Scientist: The target is a predicted DNA-binding protein with a PD1-like DNA-binding motif, from the TACK group.

Target sequence: MRSFDLKRVHLLRVDQGKEVLSEILRVCDENNIKAAIIIGLGLLSRSKIAFFDIETQSYRYMNVEEPMELASLVGNVSLKEGKPFAHVHVVLGDGRRALAGHLVEGYVGGTVEITIFELEGELVRDIVSGGLVLLNV

Starting antibody Fv: VH: QVQLVQSGAEVKKPGASVKVSCKASGYTLTGFRINWMRQAPGQGLEWMGWIRTNDGKITYADKFQGRVTFTLDTSISTAYMELSRLRSDDTAVYYCARLPTDPDDDGDYWGQGTLVTVSS VL: DVVMTQSPLSLPVTLGQPASISCRSSQSLLKDEDESYLHWYLQKPGQSPQLLIYLVSLRASGVPDRFSGSGSGTDFTLKISRVEAEDVGVYYCMQDSYYPITFGQGTKLEIK

Computed backbone of the complex, before any changes:
Amino acid sequence: MRSFDLKRVHLLRVDQGKEVLSEILRVCDENNIKAAIIIGLGLLSRSKIAFFDIETQSYRYMNVEEPMELASLVGNVSLKEGKPFAHVHVVLGDGRRALAGHLVEGYVGGTVEITIFELEGELVRDIVSGGLVLLNV
Amino acid sequence: QVQLVQSGAEVKKPGASVKVSCKASGYTLTGFRINWMRQAPGQGLEWMGWIRTNDGKITYADKFQGRVTFTLDTSISTAYMELSRLRSDDTAVYYCARLPTDPDDDGDYWGQGTLVTVSS
Amino acid sequence: DVVMTQSPLSLPVTLGQPASISCRSSQSLLKDEDESYLHWYLQKPGQSPQLLIYLVSLRASGVPDRFSGSGSGTDFTLKISRVEAEDVGVYYCMQDSYYPITFGQGTKLEIK
């Protein structure tokens, strides 16, 4: 367990046609954000999500080719190999079902609003366990 | 750094068996299934099956059913492939690998390969 | 079994020129409206295969942007916009939508 002080809260609007993860990482890189918690909401026109299938011990992917509400985006920003890296999970909804998983990519369909809670210092992802690269905390 | 390190090359006679080891270095073996492939000289890749590292459940490719056995020793982070009743057309480089790709990782991991030569 | 058929099997290319490799599956790789689990590997001389493209079009970490993948259903393509000397080797497509996992026959890329 590691503790961090809050440094600054940033609000980011991601406009239609942009890819959400790329924009979060661009903003973090441009502002030297090396540790953050992120939350967000909005609308995605299309997306790709992943989940780990315990039966096959492998990731499964889903292309969501239709507009979906971004009901929840939760994640963190860390340094992986010296560069900003976002680990993000989402809940997508269309009024009749919800889809949840690890966000691989998401294109904004109207707007997406992201809050970045920048932490003081660096959060590094460099602990290798079970084939994964984990947070060093 | 994550690596899969395989045992060295082997020369066998027809009818014998071979056991190839695949040791995970830089992480524990558990978490992802281990696949086995082979590649005959000058030929393409052929999937032999996989073993699930959390409980040892196995899927063999039908072609190898009855001749191949996958095992694990999680205490030393090592997977094994044993192929019995060897024939000359089993001459190949044998690979272990973690497949498919993790969305957050640098790709999949392959062992360096183990040449098994079957000759009289 | 899903048969993966690559074309061409031999691809001599002039340095700096584009290259294109086709992979065709015997049945659609799109299972239950999920993703098509179609991947591309490069095996350089004397080395293990290395992942280039996964899930049809996503570049693996560290792979140059001159590599791109596309396709859907049964027809898939790997493109190299400008071939460099380090691109020499055998290219394989592989599917993991259905068991058994199957590979294409390979395409040997050489500088002519």
């Amino acid at each position: 367990m590691r503790s961090f002080d809050l440094k600054r809260v940033h609000l980011l609007r991601v406009d239609q046609g942009k890819e959400v993860l790329s924009e979060i990482l661009r903003v973090c890189d441009e502002n030297n954000i090396k540790a953050a918690i992120i939350i967000g909401l909005g609308l995605l026109s299309r997306s790709k999500i992943a989940f780990f299938d315990i039966e096959t011990q492998s990731y499964r992917y889903m292309n969501v080719e239709e507009p979906m509400e971004l009901a929840s985006l939760v994640g963190n920003v860390s340094l992986k190999e010296g560069k900003p890296f976002a680990h993000v999970h989402v809940v997508l909804g269309d009024g009749r079902r919800a889809l949840a998983g690890h966000l691989v990519e998401g294109y904004v369909g109207g707007t997406v609003e992201i809050t970045i809670f920048e932490l003081e210092g660096e959060l590094v992802r460099d602990i290798v366990s079970g084939g994964l690269v984990l947070l060093n905390v | 750094q994550v690596q899969l390190v395989q045992s060295g090359a082997e020369v066998k006679k027809p009818g014998a068996s071979v056991k190839v080891s695949c040791k995970a270095s830089g992480y524990t073996l558990t978490g992802f299934r281990i696949n086995w492939m082979r590649q005959a000289p000058g030929q393409g890749l052929e999937w032999m099956g996989w073993i699930r590292t959390n409980d040892g459940k196995i899927t063999y490719a039908d072609k190898f059913q009855g001749r191949v056995t996958f095992t694990l020793d999680t205490s030393i982070s090592t997977a094994y492939m044993e192929l019995s009743r060897l024939r000359s057309d089993d001459t190949a480089v044998y690979y272990c690998a973690r497949l498919p790709t993790d969305p957050d990782d640098d790709g999949d991991y392959w062992g360096q390969g183990t040449l098994v030569t079957v000759s009289s | 079994d899903v048969v993966m058929t690559q074309s061409p099997l031999s691809l001599p290319v002039t340095l700096g020129q584009p290259a294109s490799i086709s992979c065709r599956s015997s049945q659609s790789l799109l299972k239950d409206e999920d993703e098509s689990y179609l991947h591309w590997y490069l095996q350089k001389p004397g080395q293990s295969p290395q992942l280039l493209i996964y899930l049809v079009s996503l570049r693996a970490s560290g792979v140059p942007d001159r590599f791109s993948g596309s396709g859907s259903g049964t027809d898939f393509t790997l493109k190299i916009s400008r071939v460099e000397a380090e691109d020499v080797g055998v290219y394989y497509c592989m599917q993991d939508s259905y068991y058994p996992i199957t590979f294409g026959q390979g395409t040997k890329l050489e500088i002519k």

Colleague: All the structures and binding outcomes we discuss are computed, and none is measured.

Scientist: Numbering sequentially along the heavy (H:) and light (L:) chains, with target residues unprefixed, what does L:glutamate 35 to leucine do in CDR-L1?

Colleague: It underperforms the start in silico and is dropped. The glutamate forms a salt bridge with Lys48, hydrogen-bonds to Asn63 and rests against Tyr61. Leucine can make neither polar interaction, which probably explains the loss, though the variant has no reliable pose.

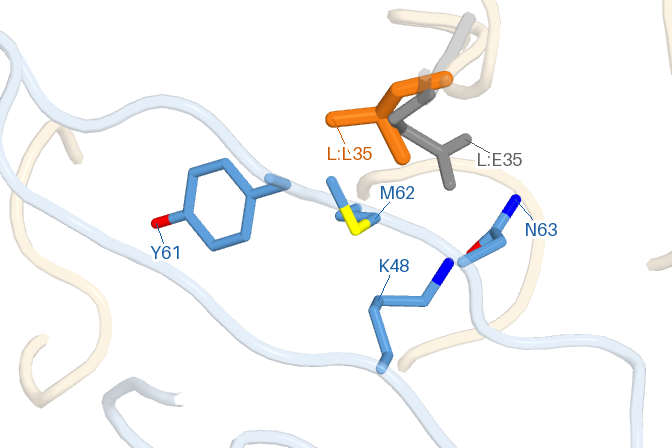
L:glutamate 35 to leucine, with the old side chain gray, the new one orange, and target Lys48, Tyr61, Met62 and Asn63 blue. Only one of the repeated predictions is pictured each time, with dashes for its possible hydrogen bonds; the description keeps to bonds found in a majority of the models.

Scientist: What about H:proline 100 to phenylalanine, in CDR-H3?

Colleague: This variant outperforms the start in silico and becomes the best design so far. Neither residue holds a lasting contact with the target here, so the contacts leave the gain unexplained.

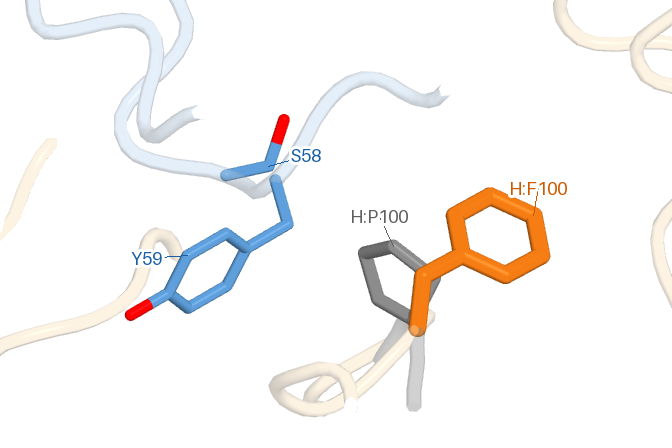
H:proline 100 to phenylalanine, near target Ser58 and Tyr59.

Scientist: And next door, H:threonine 101 to serine?

Colleague: It roughly ties with the best design so far, and threonine stays. Threonine only grazes Tyr59 and Tyr61, and serine grazes Tyr61 and Gly131, so the methyl group seems to matter little.

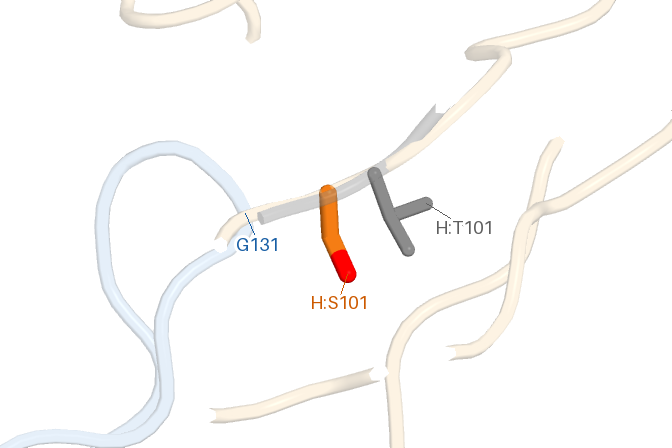
H:threonine 101 to serine, near target Gly131.

Scientist: In CDR-H1, how does H:arginine 33 to asparagine fare?

Colleague: About the same in silico, so it is not kept. Arginine lies against Thr56 and makes backbone-mediated hydrogen bonds with it and Gln57, while the shorter asparagine has no lasting contact. New packing elsewhere, including H:Phe100 against Tyr61, may compensate.

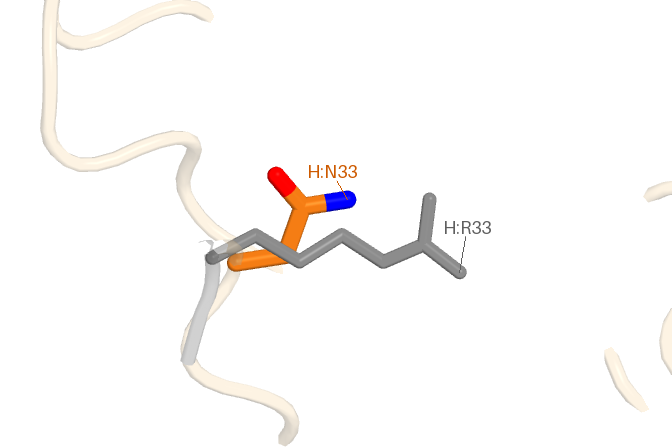
H:arginine 33 to asparagine, with the old binder laid onto the new pose.

Scientist: Suppose H:aspartate 104 to glutamate comes with L:tyrosine 37 to glutamate?

Colleague: The pair underperforms in silico and is set aside. The aspartate contacts Phe85 and hydrogen-bonds to His102 and Lys80, while the CDR-L1 tyrosine bonds to Arg60 and the Tyr61 backbone. Either substitution could disturb these bonds, but there is no dependable pose to inspect.

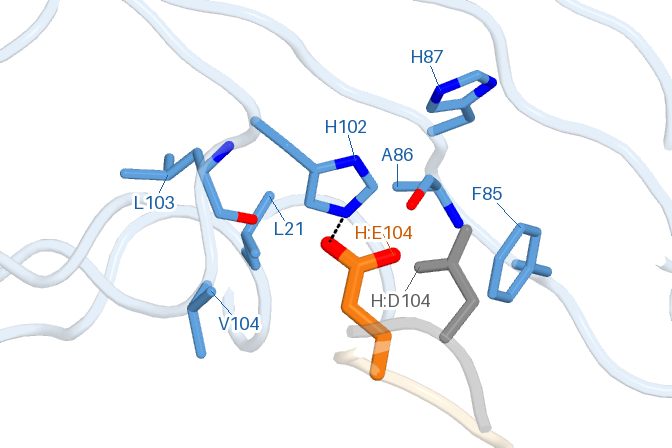
H:aspartate 104 to glutamate, near target Phe85, His87 and His102.

Scientist: What does H:asparagine 54 to leucine do in CDR-H2?

Colleague: The prediction holds level, and asparagine stays. Asparagine sits against Gln57, whereas leucine meets the hydrophobic Ile54 and bonds to Gln57 through its backbone, apparently an even trade.

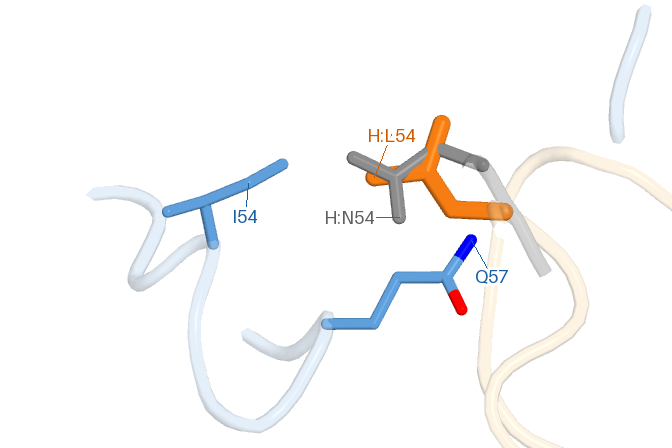
H:asparagine 54 to leucine, near target Ile54 and Gln57.

Scientist: How about H:threonine 53 to leucine with L:leucine 55 to tryptophan?

Colleague: They make little difference in silico, and neither is kept. The threonine's hydrogen bonds to Gln57 disappear. In CDR-L2, where leucine meets only Tyr61, the larger tryptophan also reaches Lys48, Met62 and Asn63, perhaps offsetting that loss.

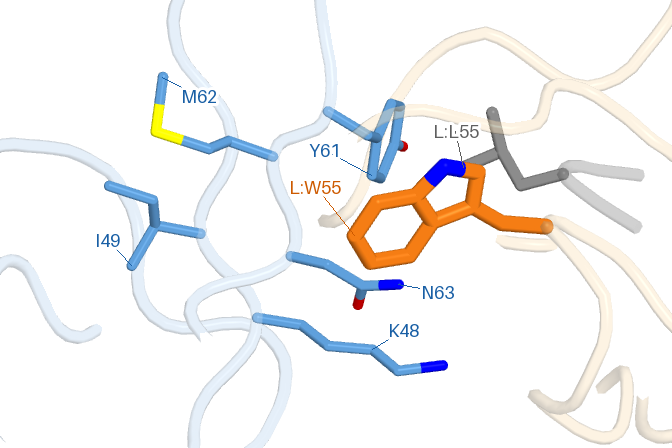
L:leucine 55 to tryptophan, near target Lys48, Tyr61, Met62 and Asn63.

Scientist: What happens with H:arginine 33 to threonine, H:aspartate 102 to phenylalanine and L:aspartate 32 to tryptophan?

Colleague: That variant underperforms by a wide margin in silico and is discarded. Beforehand, the arginine engages Thr56 and Gln57, H:Asp102 leans on Tyr59, and L:Asp32 has no persistent partner. Two bulky rings replacing small acids may be hard to accommodate, but the pose is uncertain and no single substitution can be blamed.

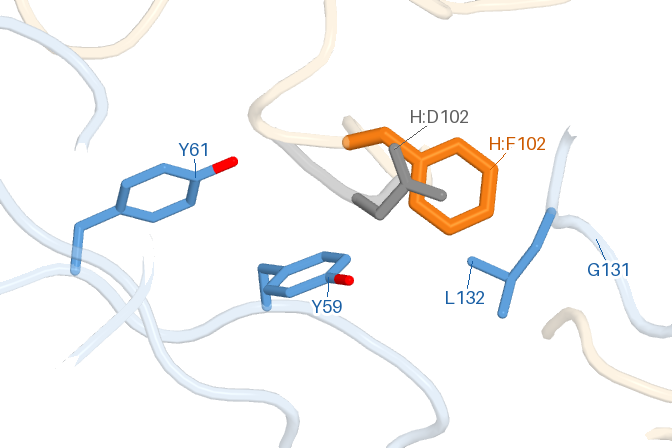
H:aspartate 102 to phenylalanine, near target Tyr59, Tyr61, Gly131 and Leu132.

Scientist: And H:asparagine 54 to serine?

Colleague: It is on a par with the best design so far, which keeps asparagine. The smaller serine only brushes Gln57, while the H:Thr30 backbone gains a bond to it. With leucine also tolerated, this position looks permissive.

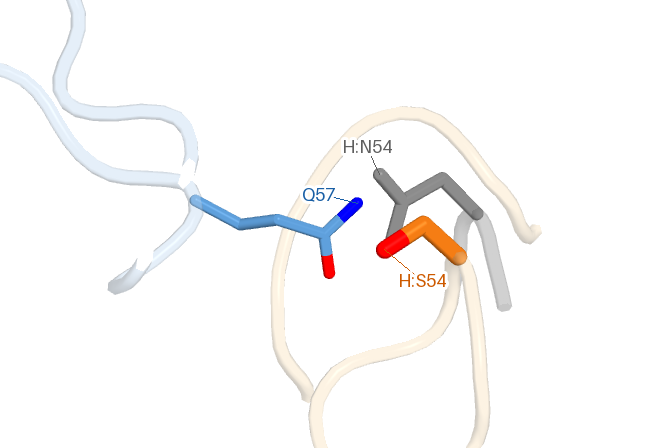
H:asparagine 54 to serine, near target Gln57.

Scientist: What comes of H:arginine 33 to histidine?

Colleague: It outperforms in silico and is carried forward. Histidine gives up the Thr56 contacts and only skims Gln57, but H:Arg52 now bonds to the Thr56 backbone, H:Asn54 bonds to Gln57, and H:Phe100 meets Tyr61. The benefit may be indirect, through the neighbouring CDR-H2 bonds.

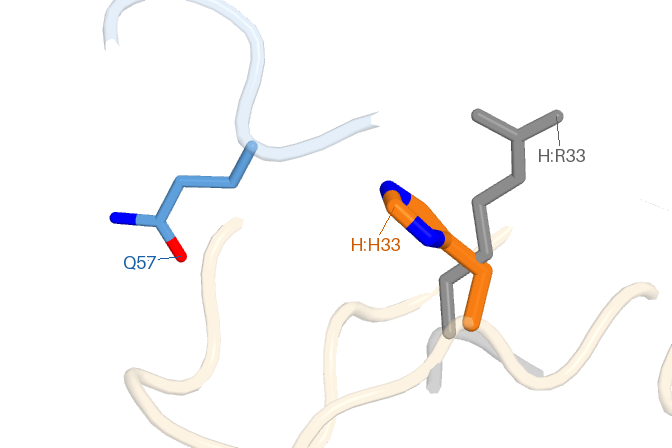
H:arginine 33 to histidine near target Gln57, with the old binder laid onto the new pose.

Scientist: How do H:aspartate 55 to lysine, L:aspartate 34 to glutamate and L:leucine 55 to glycine fare together?

Colleague: They underperform heavily in silico, and none stays. H:Asp55 hardly reaches Gln57, but L:Asp34 forms a salt bridge with Arg60 and contacts Met62 and Asn63, and L:Leu55 covers Tyr61. Glycine removes that cover and glutamate may misplace the charge, though without a trustworthy pose the cause remains open.

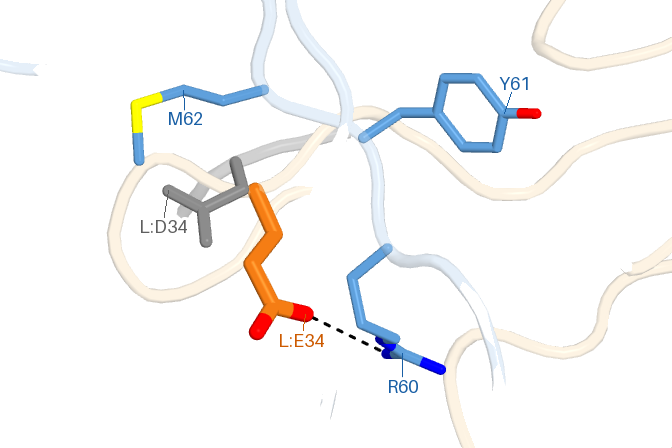
L:aspartate 34 to glutamate, near target Arg60, Tyr61 and Met62.

Scientist: What about H:aspartate 104 to leucine?

Colleague: It underperforms in silico, so aspartate stays. Leucine nestles against Phe85, His87 and His102, but the hydrogen bond to His102 and the backbone bond to Lys80 are gone. Here the added packing apparently fails to repay the losses.

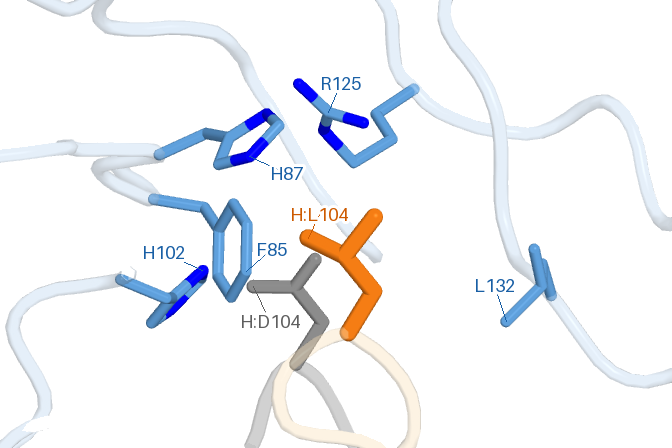
H:aspartate 104 to leucine, near target Phe85, His87 and His102.

Scientist: In CDR-H1, what of H:tyrosine 27 to tryptophan, H:threonine 30 to alanine and H:histidine 33 to arginine?

Colleague: The trio outperforms in silico, giving a new best design so far. Tryptophan touches Val128 as tyrosine does, alanine preserves the backbone bond with Gly131, and arginine regains its bond to the Thr56 backbone. Since histidine beats arginine in the earlier comparison, these contacts do not clearly explain the gain.

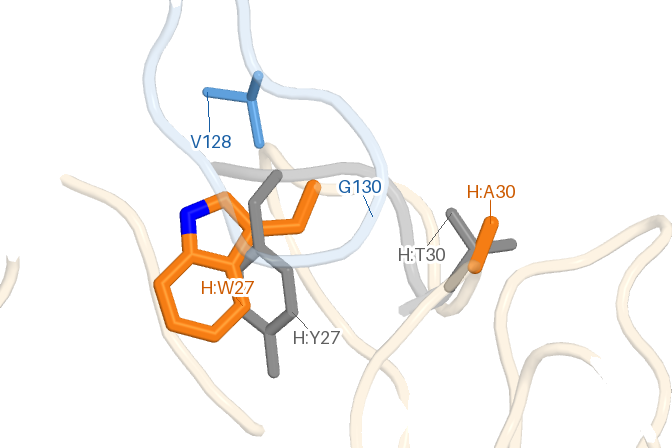
H:tyrosine 27 to tryptophan and H:threonine 30 to alanine, near target Val128 and Gly130.

Scientist: And H:aspartate 104 to leucine together with H:glycine 107 to arginine?

Colleague: This variant outperforms in silico, and both substitutions are kept. Where glycine has no regular contact, arginine forms a salt bridge with Glu81. Leucine again meets Phe85, His87 and His102, this time retaining the backbone bond to Lys80. Leucine alone underperforms, so the arginine may anchor CDR-H3 in a way that suits it, although CDR-H1 also differs between those variants.

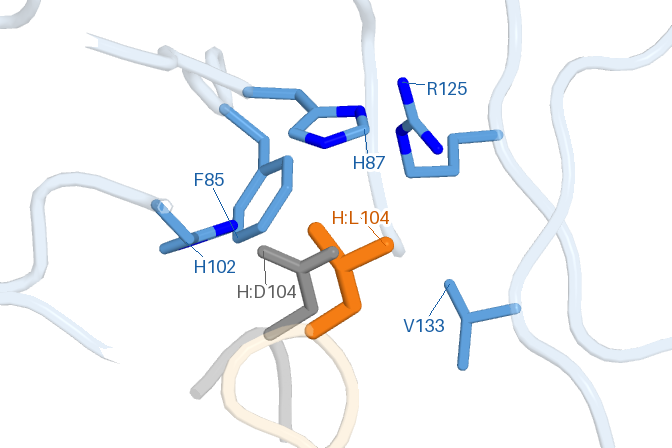
H:aspartate 104 to leucine, near target Phe85, His87, His102 and Val133.

Scientist: What do H:tryptophan 27 to phenylalanine and H:aspartate 55 to serine do?

Colleague: They underperform in silico and are dropped. Phenylalanine trades a glancing contact with Gly130 for packing against Gly131, and serine loses a faint contact with Gln57. Hydrogen bonds shift too, with those from H:Gly26 to Gly130 and H:Arg52 to Thr56 disappearing, which may outweigh the new ones.

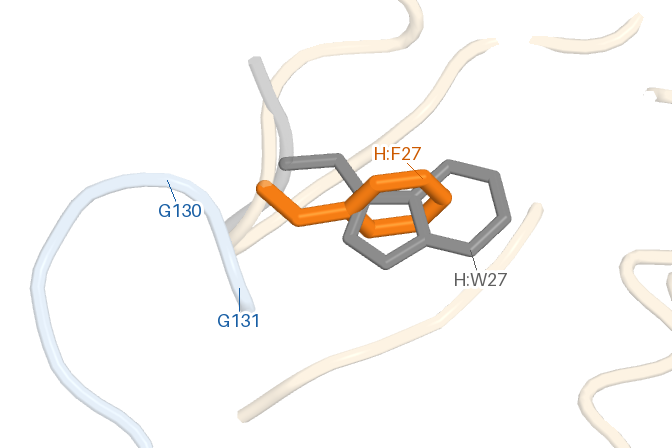
H:tryptophan 27 to phenylalanine, near target Gly130 and Gly131.

Scientist: How about H:tryptophan 27 to leucine, H:arginine 52 to aspartate and L:tyrosine 37 to tryptophan?

Colleague: The combination underperforms severely in silico and is not kept. H:Leu27, like the tryptophan, only skims the target. Aspartate loses the arginine's hold on Thr56 and Gln57, and L:Trp37 still rests on Tyr61 but lacks the tyrosine's bond to its backbone. Those lost bonds plausibly contribute, though the substitutions cannot be separated.

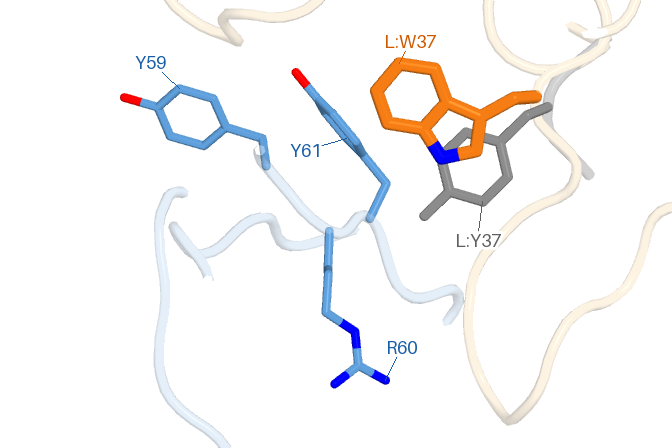
L:tyrosine 37 to tryptophan, near target Tyr59, Arg60 and Tyr61.

Scientist: And H:aspartate 55 to histidine?

Colleague: It underperforms in silico, leaving aspartate in place. Aspartate only brushes Gln57 and histidine has no stable contact, so the effect may run through its neighbours: H:Arg52 switches its bond from Thr56 to Gln57, and H:Asn54 loses its bond to Gln57.

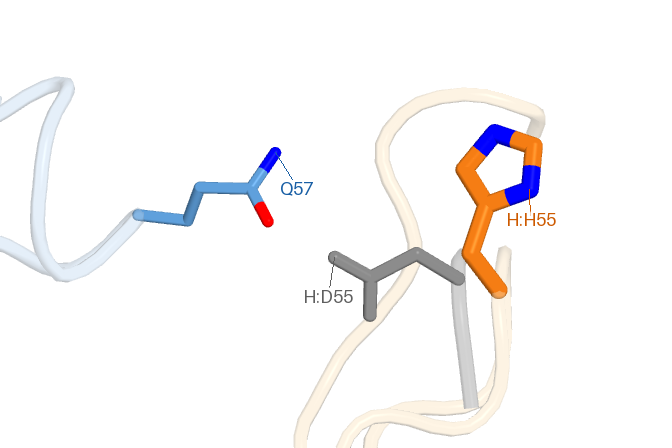
H:aspartate 55 to histidine, near target Gln57.

Scientist: Which design is best overall?

Colleague: The one combining H:tyrosine 27 to tryptophan, H:threonine 30 to alanine, H:proline 100 to phenylalanine, H:aspartate 104 to leucine and H:glycine 107 to arginine. It far outperforms the start in silico, with a confidently predicted interface.

Final design: VH: QVQLVQSGAEVKKPGASVKVSCKASGWTLAGFRINWMRQAPGQGLEWMGWIRTNDGKITYADKFQGRVTFTLDTSISTAYMELSRLRSDDTAVYYCARLFTDPLDDRDYWGQGTLVTVSS VL: DVVMTQSPLSLPVTLGQPASISCRSSQSLLKDEDESYLHWYLQKPGQSPQLLIYLVSLRASGVPDRFSGSGSGTDFTLKISRVEAEDVGVYYCMQDSYYPITFGQGTKLEIK

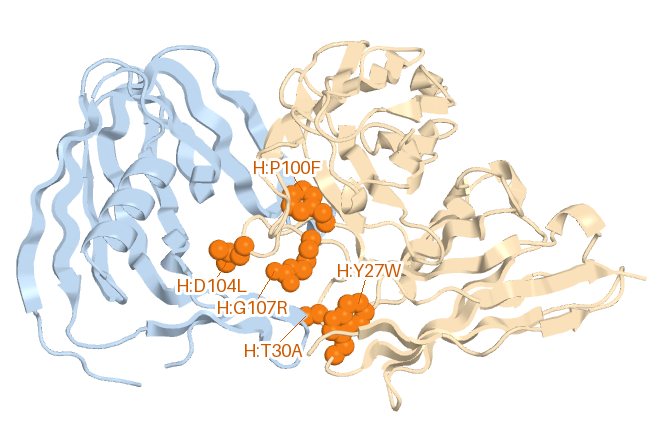
The final complex, with the target pale blue, the binder pale orange and side chains that differ from the start as orange spheres.

Scientist: So what does this target want from a binder?

Colleague: The predictions favor a grip on the strand running from Tyr59 to Asn63. Tyr61 is surrounded by aromatic and hydrophobic side chains, H:Phe100, H:Pro103, L:Tyr37 and L:Leu55, with L:Tyr37 also bonding to its backbone. Acids in CDR-L1 answer the nearby positive charges, L:Glu35 pairing with Lys48, and L:Asp32 and L:Asp34 with Arg60.

In CDR-H3, they favor the hydrophobic H:Leu104 against Phe85, His87 and His102 when accompanied by the positive H:Arg107 facing Glu81. Thr56 and Gln57 take hydrogen bonds from H:Arg33, H:Arg52 and H:Asn54, although heavy positions 33 and 54 accept some alternatives. H:Trp27 and H:Ala30 are supported only as part of a group.

The predictions argue against replacing L:Glu35 with leucine, introducing H:Leu104 alone, or disturbing H:Asp55 despite its slight contact. They are least favorable for combinations that put bulky rings in place of small acids, strip L:Leu55 while lengthening L:Asp34, or reverse the charge of H:Arg52 while replacing L:Tyr37.